A phenylalanine on a strand of the target, archaeal ribonuclease P protein component 1, offers its ring to the CDR3 loop of a nanobody, the binder. Nothing here is measured in a laboratory: the structures and the verdict on each mutation are computer predictions.

Target sequence: MQLNRKDVIRSELIGTTIKIVDSKNPSLIGNEGKIIDETKNSFKIAYNDKTKVVLKEQITFDIKFKNQTIRVDGKLFVGKPEDRIKK

Starting nanobody: DVQLVESGGGLVQPGGSLRLSCAASGRTSSINAMGWFRQAPGKAREFVVAIVREGATIDAVSLEGRFTISRDNAKNTVYLQINSLRPEDTAVYYCASSSSGRYLLFVSEEGVDYWGQGTLVTVSS

Here is the predicted structure of the unmutated complex.
């Protein structure tokens, strides 16, 4: 599998640089890093030379996308990258 | 199929507010995202804001929080509240929907399944 559609949704998140703009954990706010992996409930984010795992539902973050920056709630991505990808 | 009907456009003065409505009909149970785009004269259409089935929103950061989406699930209707209107907000505003959970594709328009007819908002003194 292999299928490009499955990889497109995960690829859009994995490898993207995000900036955390709100979080229940204030130490995360302002952090800018690259999503390098995700699970059902978490992102693994690379910052400089370190990595951190953050819960998707605990953050609001910005994604630079084409000519816009969009702000998204991490809850949008809770769950496996999707059934639509795998079909 | 889904049909989207916008309403609420009109002429407003700078600093004013306006609320747009978009009523969905047809196969509304298939909708995973609804939202708003706009097209100003001579410009490409751009994303404004969306709400997903679970209630979370996606916002265009450049609009500085002046655009708020809300939803009435009983009416299959979303609303766009536009505050602190500026002349550059003059545009045709389009409602859009998607059955896909690929929210970044929705923002890019590639994942939009249905469009409304558009409603014109004009901001002038």

Numbering is sequential along each chain and follows no antibody scheme. The phenylalanine is target Phe65, and nearby the binder's CDR2 and framework lie along the strand carrying target Ile70 and Arg71. Each variant is made from, and compared with, the template, meaning the best design so far.

## Variant 1: Asp59Leu

Binder Asp59, in CDR2, forms a backbone-to-backbone hydrogen bond with target Arg71. What happens to predicted binding with Asp59Leu is that it stays put. Leucine keeps the bond, which probably needs no particular side chain, and binder Glu64 gains a salt bridge to Arg71. The template is unchanged.

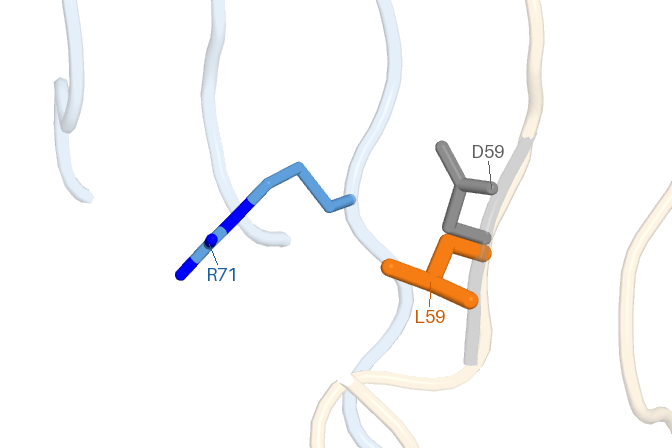
Asp59Leu beside target Arg71, with the old side chain gray, the new one orange and the target's residues blue. Dashes in these pictures mark polar contacts in a single prediction; the text goes by what most predictions agree on, which may be fewer bonds.

## Variant 2: Thr57Glu

Binder Thr57, in CDR2, only grazes target Arg71, Val72 and Leu76. Modelled binding with Thr57Glu worsens sharply, so threonine stays. The glutamate brushes target Arg71, Asp73 and Leu76. Repulsion from Asp73 is possible, but such faint contacts do not explain so large a loss.

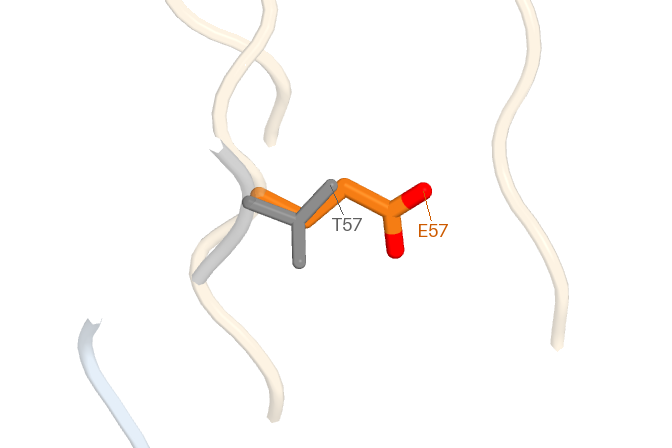
Thr57Glu, with no target residue close enough to be drawn.

## Variant 3: Ala56Val

Binder Ala56, in CDR2, rests against target Leu76. With Ala56Val, the computed interaction is undisturbed. Valine leans on target Lys75 instead, apparently trading one small contact for another, and is not adopted.

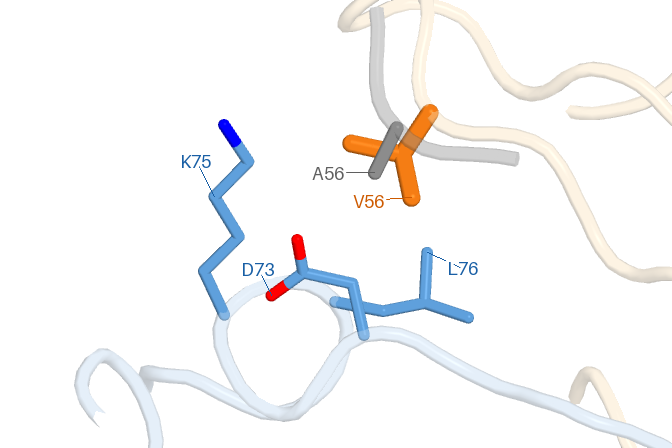
Ala56Val with target Asp73, Lys75 and Leu76.

## Variant 4: Val52Ala

Binder Val52, also in CDR2, sits against target Leu76. Looking at Val52Ala, the predicted verdict is favorable, and this variant becomes the template.

Alanine hardly reaches Leu76, but its neighbors gain contacts: binder Ala56 meets target Asp73 and Lys75, and binder Thr57 forms a backbone-to-backbone hydrogen bond with Asp73. Valine branches close to the backbone, and removing that branch may let the loop settle against the target.

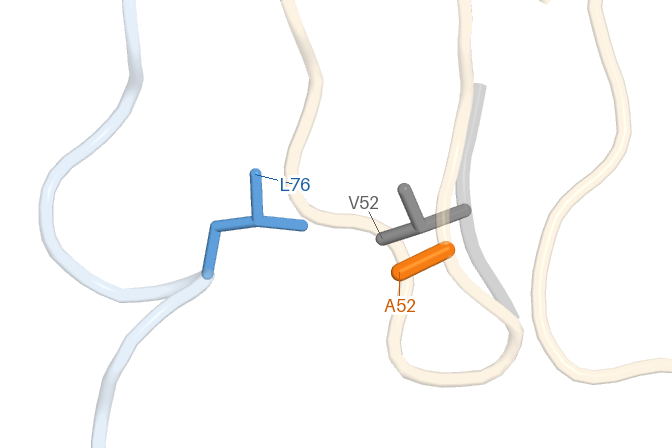
Val52Ala beside target Leu76.

## Variant 5: Asn32Glu

Binder Asn32, in CDR1, hydrogen-bonds to the backbone of target Lys87. In summary, Asn32Glu is predicted to be a neutral change, and the template stands. Glutamate finds no lasting contact, which suggests that this bond to the target's last residue is worth little.

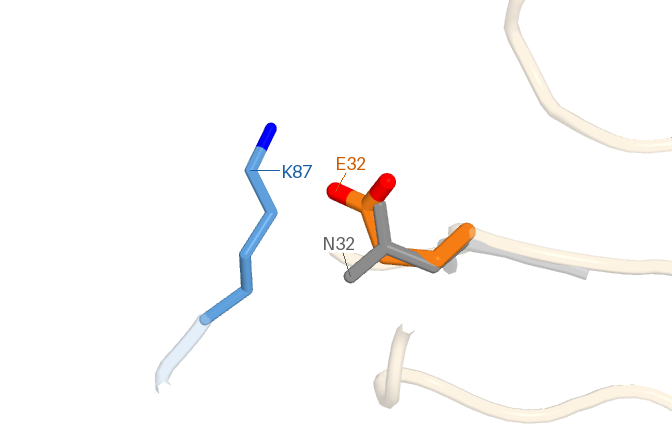
Asn32Glu near target Lys87.

## Variant 6: Tyr103Ile

Binder Tyr103, in CDR3, lies against target Leu76 and Phe77, and its backbone hydrogen-bonds to target Glu12. According to the prediction, the Tyr103Ile variant binds worse than the template, and it is dropped. Of those contacts, isoleucine retains only Phe77. A shorter, branched side chain probably cannot span the patch as the ring does.

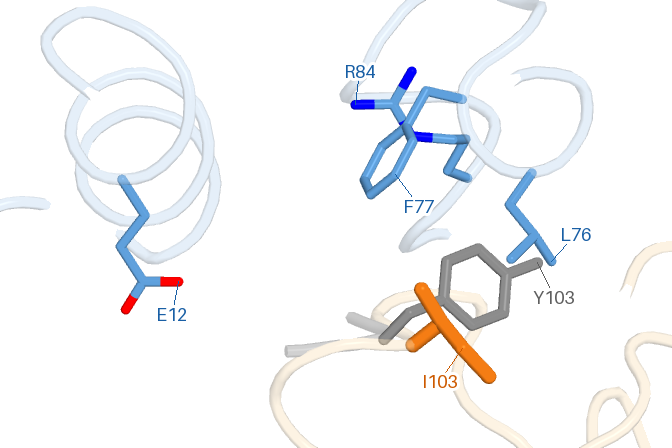
Tyr103Ile with target Glu12, Leu76, Phe77 and Arg84.

## Variant 7: Leu104Arg

Binder Leu104, in CDR3, nestles among target Glu12, Leu13, Ile63 and Phe65, with its backbone bonded to Glu12. With Leu104Arg, what happens is that expected binding falls steeply, so leucine stays.

The nanobody shifts position. Arginine bonds to the backbone of target Leu76 and lies against Phe77 and the similarly charged Arg84, while binder Ile58, Gly101 and Tyr103 lose contacts. The likely cause is that a long, charged side chain cannot occupy leucine's largely hydrophobic seat.

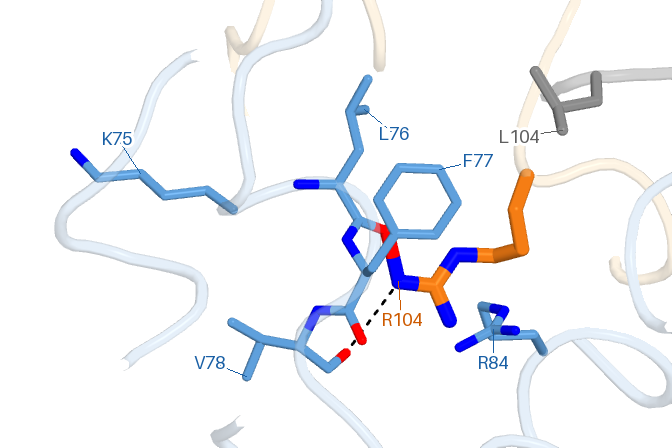
Leu104Arg, with the old binder laid onto the new pose, near target Leu76, Phe77 and Arg84.

## Variant 8: Tyr103Leu

This mutation returns to binder Tyr103, the ring across target Leu76 and Phe77. Predicted binding with Tyr103Leu worsens greatly, and tyrosine is retained. Leucine holds only Leu76, and CDR2 loses its contacts with target Asp73 and Lys75. Each aliphatic replacement covers just one side of the patch, so hydrophobicity alone seems insufficient.

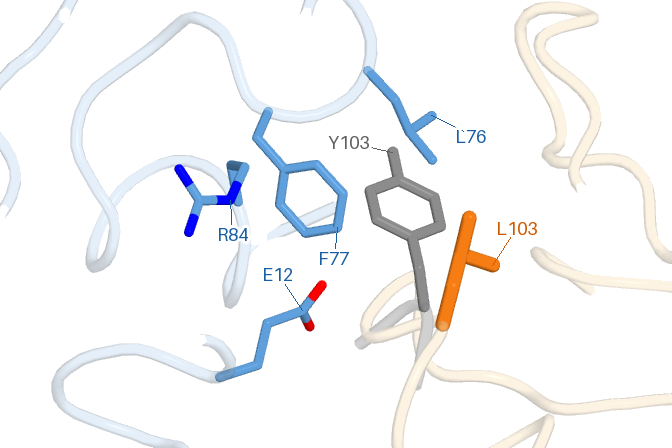
Tyr103Leu with target Glu12, Leu76, Phe77 and Arg84.

## Variant 9: Thr57Ile

In the current template, binder Thr57 pairs its backbone with that of target Asp73. Due to Thr57Ile, the modelled interaction is undermined, and the mutation is discarded.

Isoleucine only skims target Arg71, Val72 and Asp73. The backbone bond goes, as do the contacts of binder Ala56 with Asp73 and Lys75 and the bond from binder Gly101 to target Arg84. Since both a charged and a hydrophobic replacement do worse, the small, polar threonine may support the local shape of CDR2.

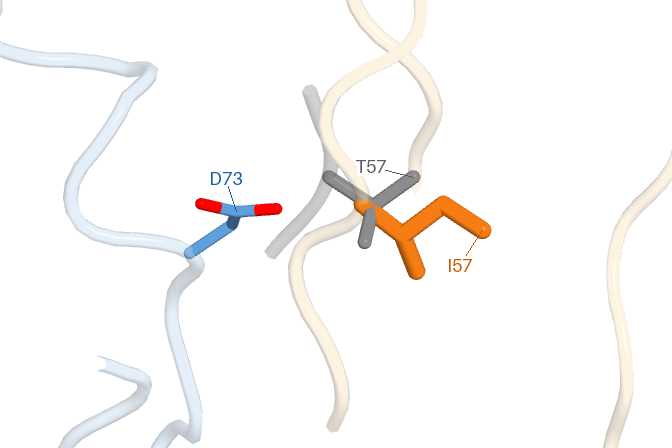
Thr57Ile beside target Asp73.

## Variant 10: Ala56Lys

Binder Ala56 now touches target Asp73, Lys75 and Leu76. For Ala56Lys, the computed binding verdict is neutral, leaving the template as it is. Lysine forms a salt bridge with Asp73 but also lies against the positive Lys75, and both the Leu76 contact and binder Thr57's backbone bond disappear. Gains and losses plausibly cancel.

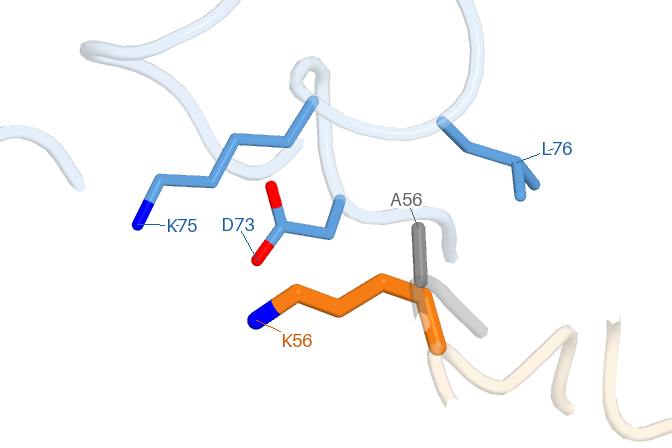
Ala56Lys with target Asp73, Lys75 and Leu76.

## Variant 11: Ser108Tyr

Binder Ser108, in CDR3, touches target Phe65 and Lys66, and its backbone bonds to Lys66. The summary for Ser108Tyr is a predicted setback, so serine remains.

Tyrosine reaches further, to target Arg5 and Val8, but the bond to Lys66 is lost, along with hydrogen bonds from binder Gly101 and Tyr103. Its bulk may displace the loop, costing more than the added contacts return.

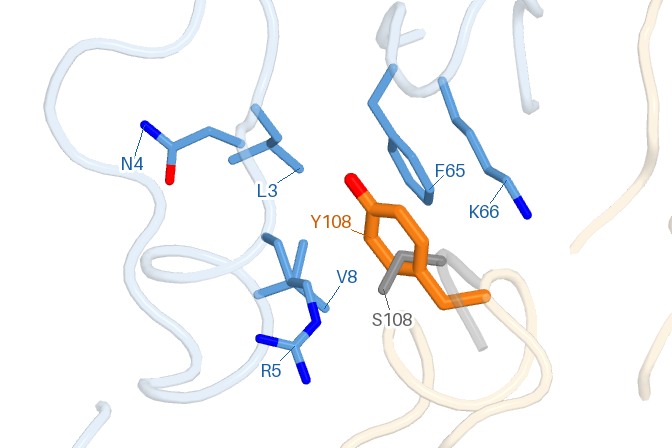
Ser108Tyr with target Arg5, Val8, Phe65 and Lys66.

## Variant 12: Val107Ala

Binder Val107, in CDR3, bridges target Phe65 and Ile70. The prediction has the Val107Ala variant binding worse than the template, which keeps its valine. Alanine reaches only Phe65, and binder Leu104 loses contact with that ring, although binder Leu105 gains a backbone bond to target Glu12. Valine's methyl groups probably complete a hydrophobic cluster.

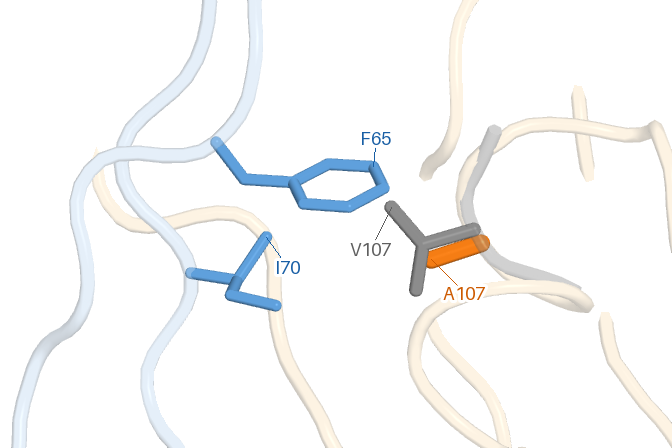
Val107Ala with target Phe65 and Ile70.

## Variant 13: Ile58Leu

Binder Ile58, in CDR2, presses on target Ile70, Val72 and Leu76. What happens with Ile58Leu is that predicted binding stays level, and the template does not change. Leucine meets the same residues, though binder Val61 loses touch with Ile70. A hydrophobic side chain of equal size appears to serve as well.

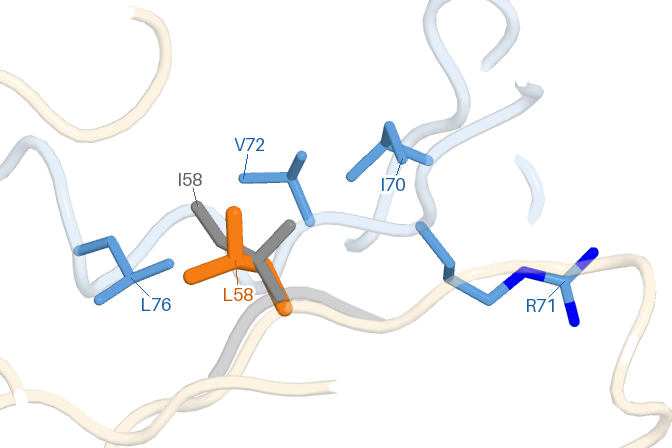
Ile58Leu with target Ile70, Arg71, Val72 and Leu76.

## Variant 14: Ile58Pro

Here proline replaces the same binder Ile58, over target Ile70, Val72 and Leu76. Computed binding with Ile58Pro worsens drastically, and it is not kept. The prediction yields no reliable arrangement of the complex, so new contacts cannot be read. Proline restricts the backbone and lacks an amide hydrogen, and may distort the stretch that pairs with the target's strand.

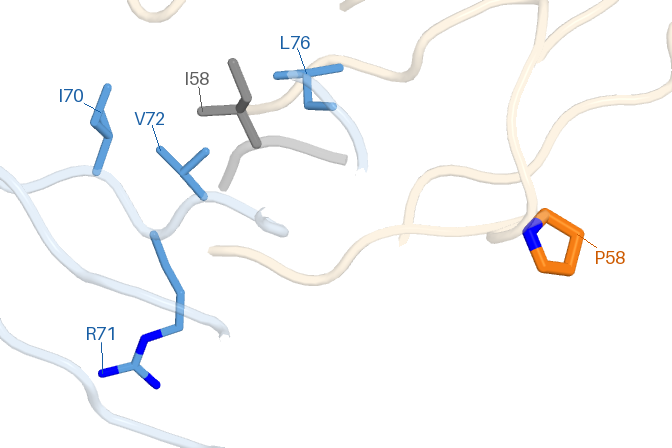
Ile58Pro laid onto the earlier design's pose, with target Ile70, Arg71, Val72 and Leu76.

## Variant 15: Ala52Tyr

Binder Ala52 makes only glancing contact with target Leu76. Under Ala52Tyr, the predicted interaction is undisturbed, so alanine stays. Tyrosine restores packing against Leu76, while target Arg84 gains a contact with binder Tyr103 and loses its bond to binder Gly101. Because a large ring is tolerated, valine's drawback here is more likely shape than size.

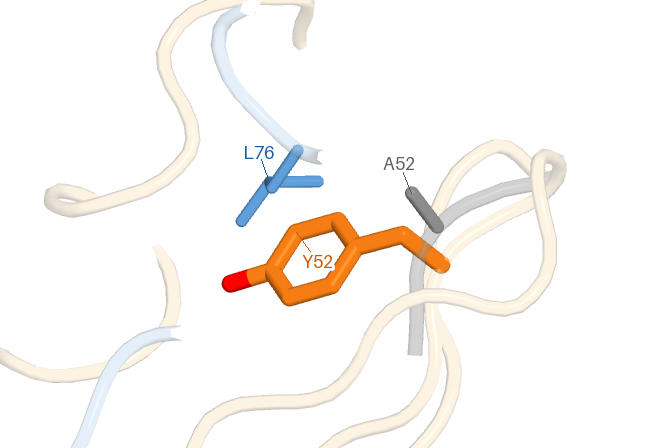
Ala52Tyr beside target Leu76.

## Variant 16: Ala56Tyr

Binder Ala56 offers only a methyl side chain where it meets target Asp73, Lys75 and Leu76. Looking at Ala56Tyr, the modelled verdict is favorable, and the variant becomes the template.

Tyrosine touches the same residues, while the backbone bonds of binder Thr57 and Gly101 are lost, so neither seems essential. The contacts alone do not explain the gain, though a broad, uncharged ring may cover this surface better than alanine, valine or lysine.

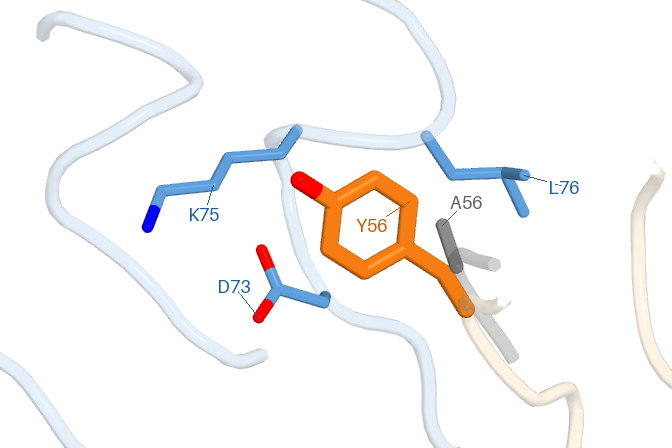
Ala56Tyr with target Asp73, Lys75 and Leu76.

## The design and its target

The best design overall is Val52Ala/Ala56Tyr, which has a confidently modelled interface and is predicted to bind better than the starting nanobody.

Final sequence: DVQLVESGGGLVQPGGSLRLSCAASGRTSSINAMGWFRQAPGKAREFVVAIAREGYTIDAVSLEGRFTISRDNAKNTVYLQINSLRPEDTAVYYCASSSSGRYLLFVSEEGVDYWGQGTLVTVSS

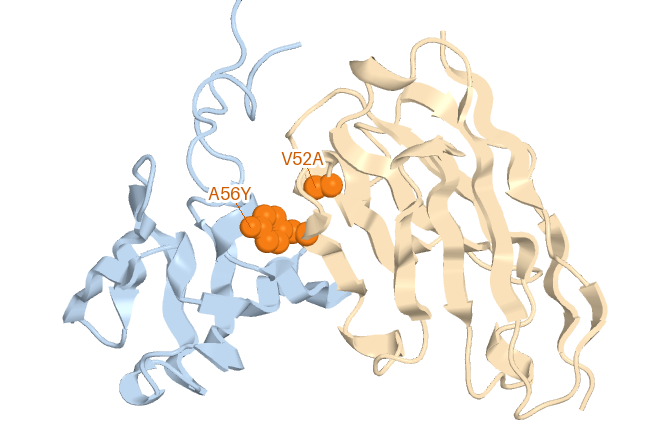
The whole final complex, target pale blue and binder pale orange, with the Val52Ala/Ala56Tyr side chains as orange spheres.

The predictions favor hydrophobic packing alongside backbone pairing, the latter joining binder positions 59 and 61 to target Arg71 and Thr69. In CDR3, they favor an aromatic ring at 103 across target Leu76 and Phe77, leucine at 104 against Leu13 and Phe65, valine at 107 across Phe65 and Ile70, and a small residue at 108. In CDR2, they favor alanine or tyrosine over valine at 52, tyrosine at 56, threonine at 57, and isoleucine or leucine at 58.

The changes to avoid most, by these predictions, are glutamate at 57, proline at 58, leucine at 103 and arginine at 104. Isoleucine at 57 or 103, alanine at 107 and tyrosine at 108 are also expected to weaken binding.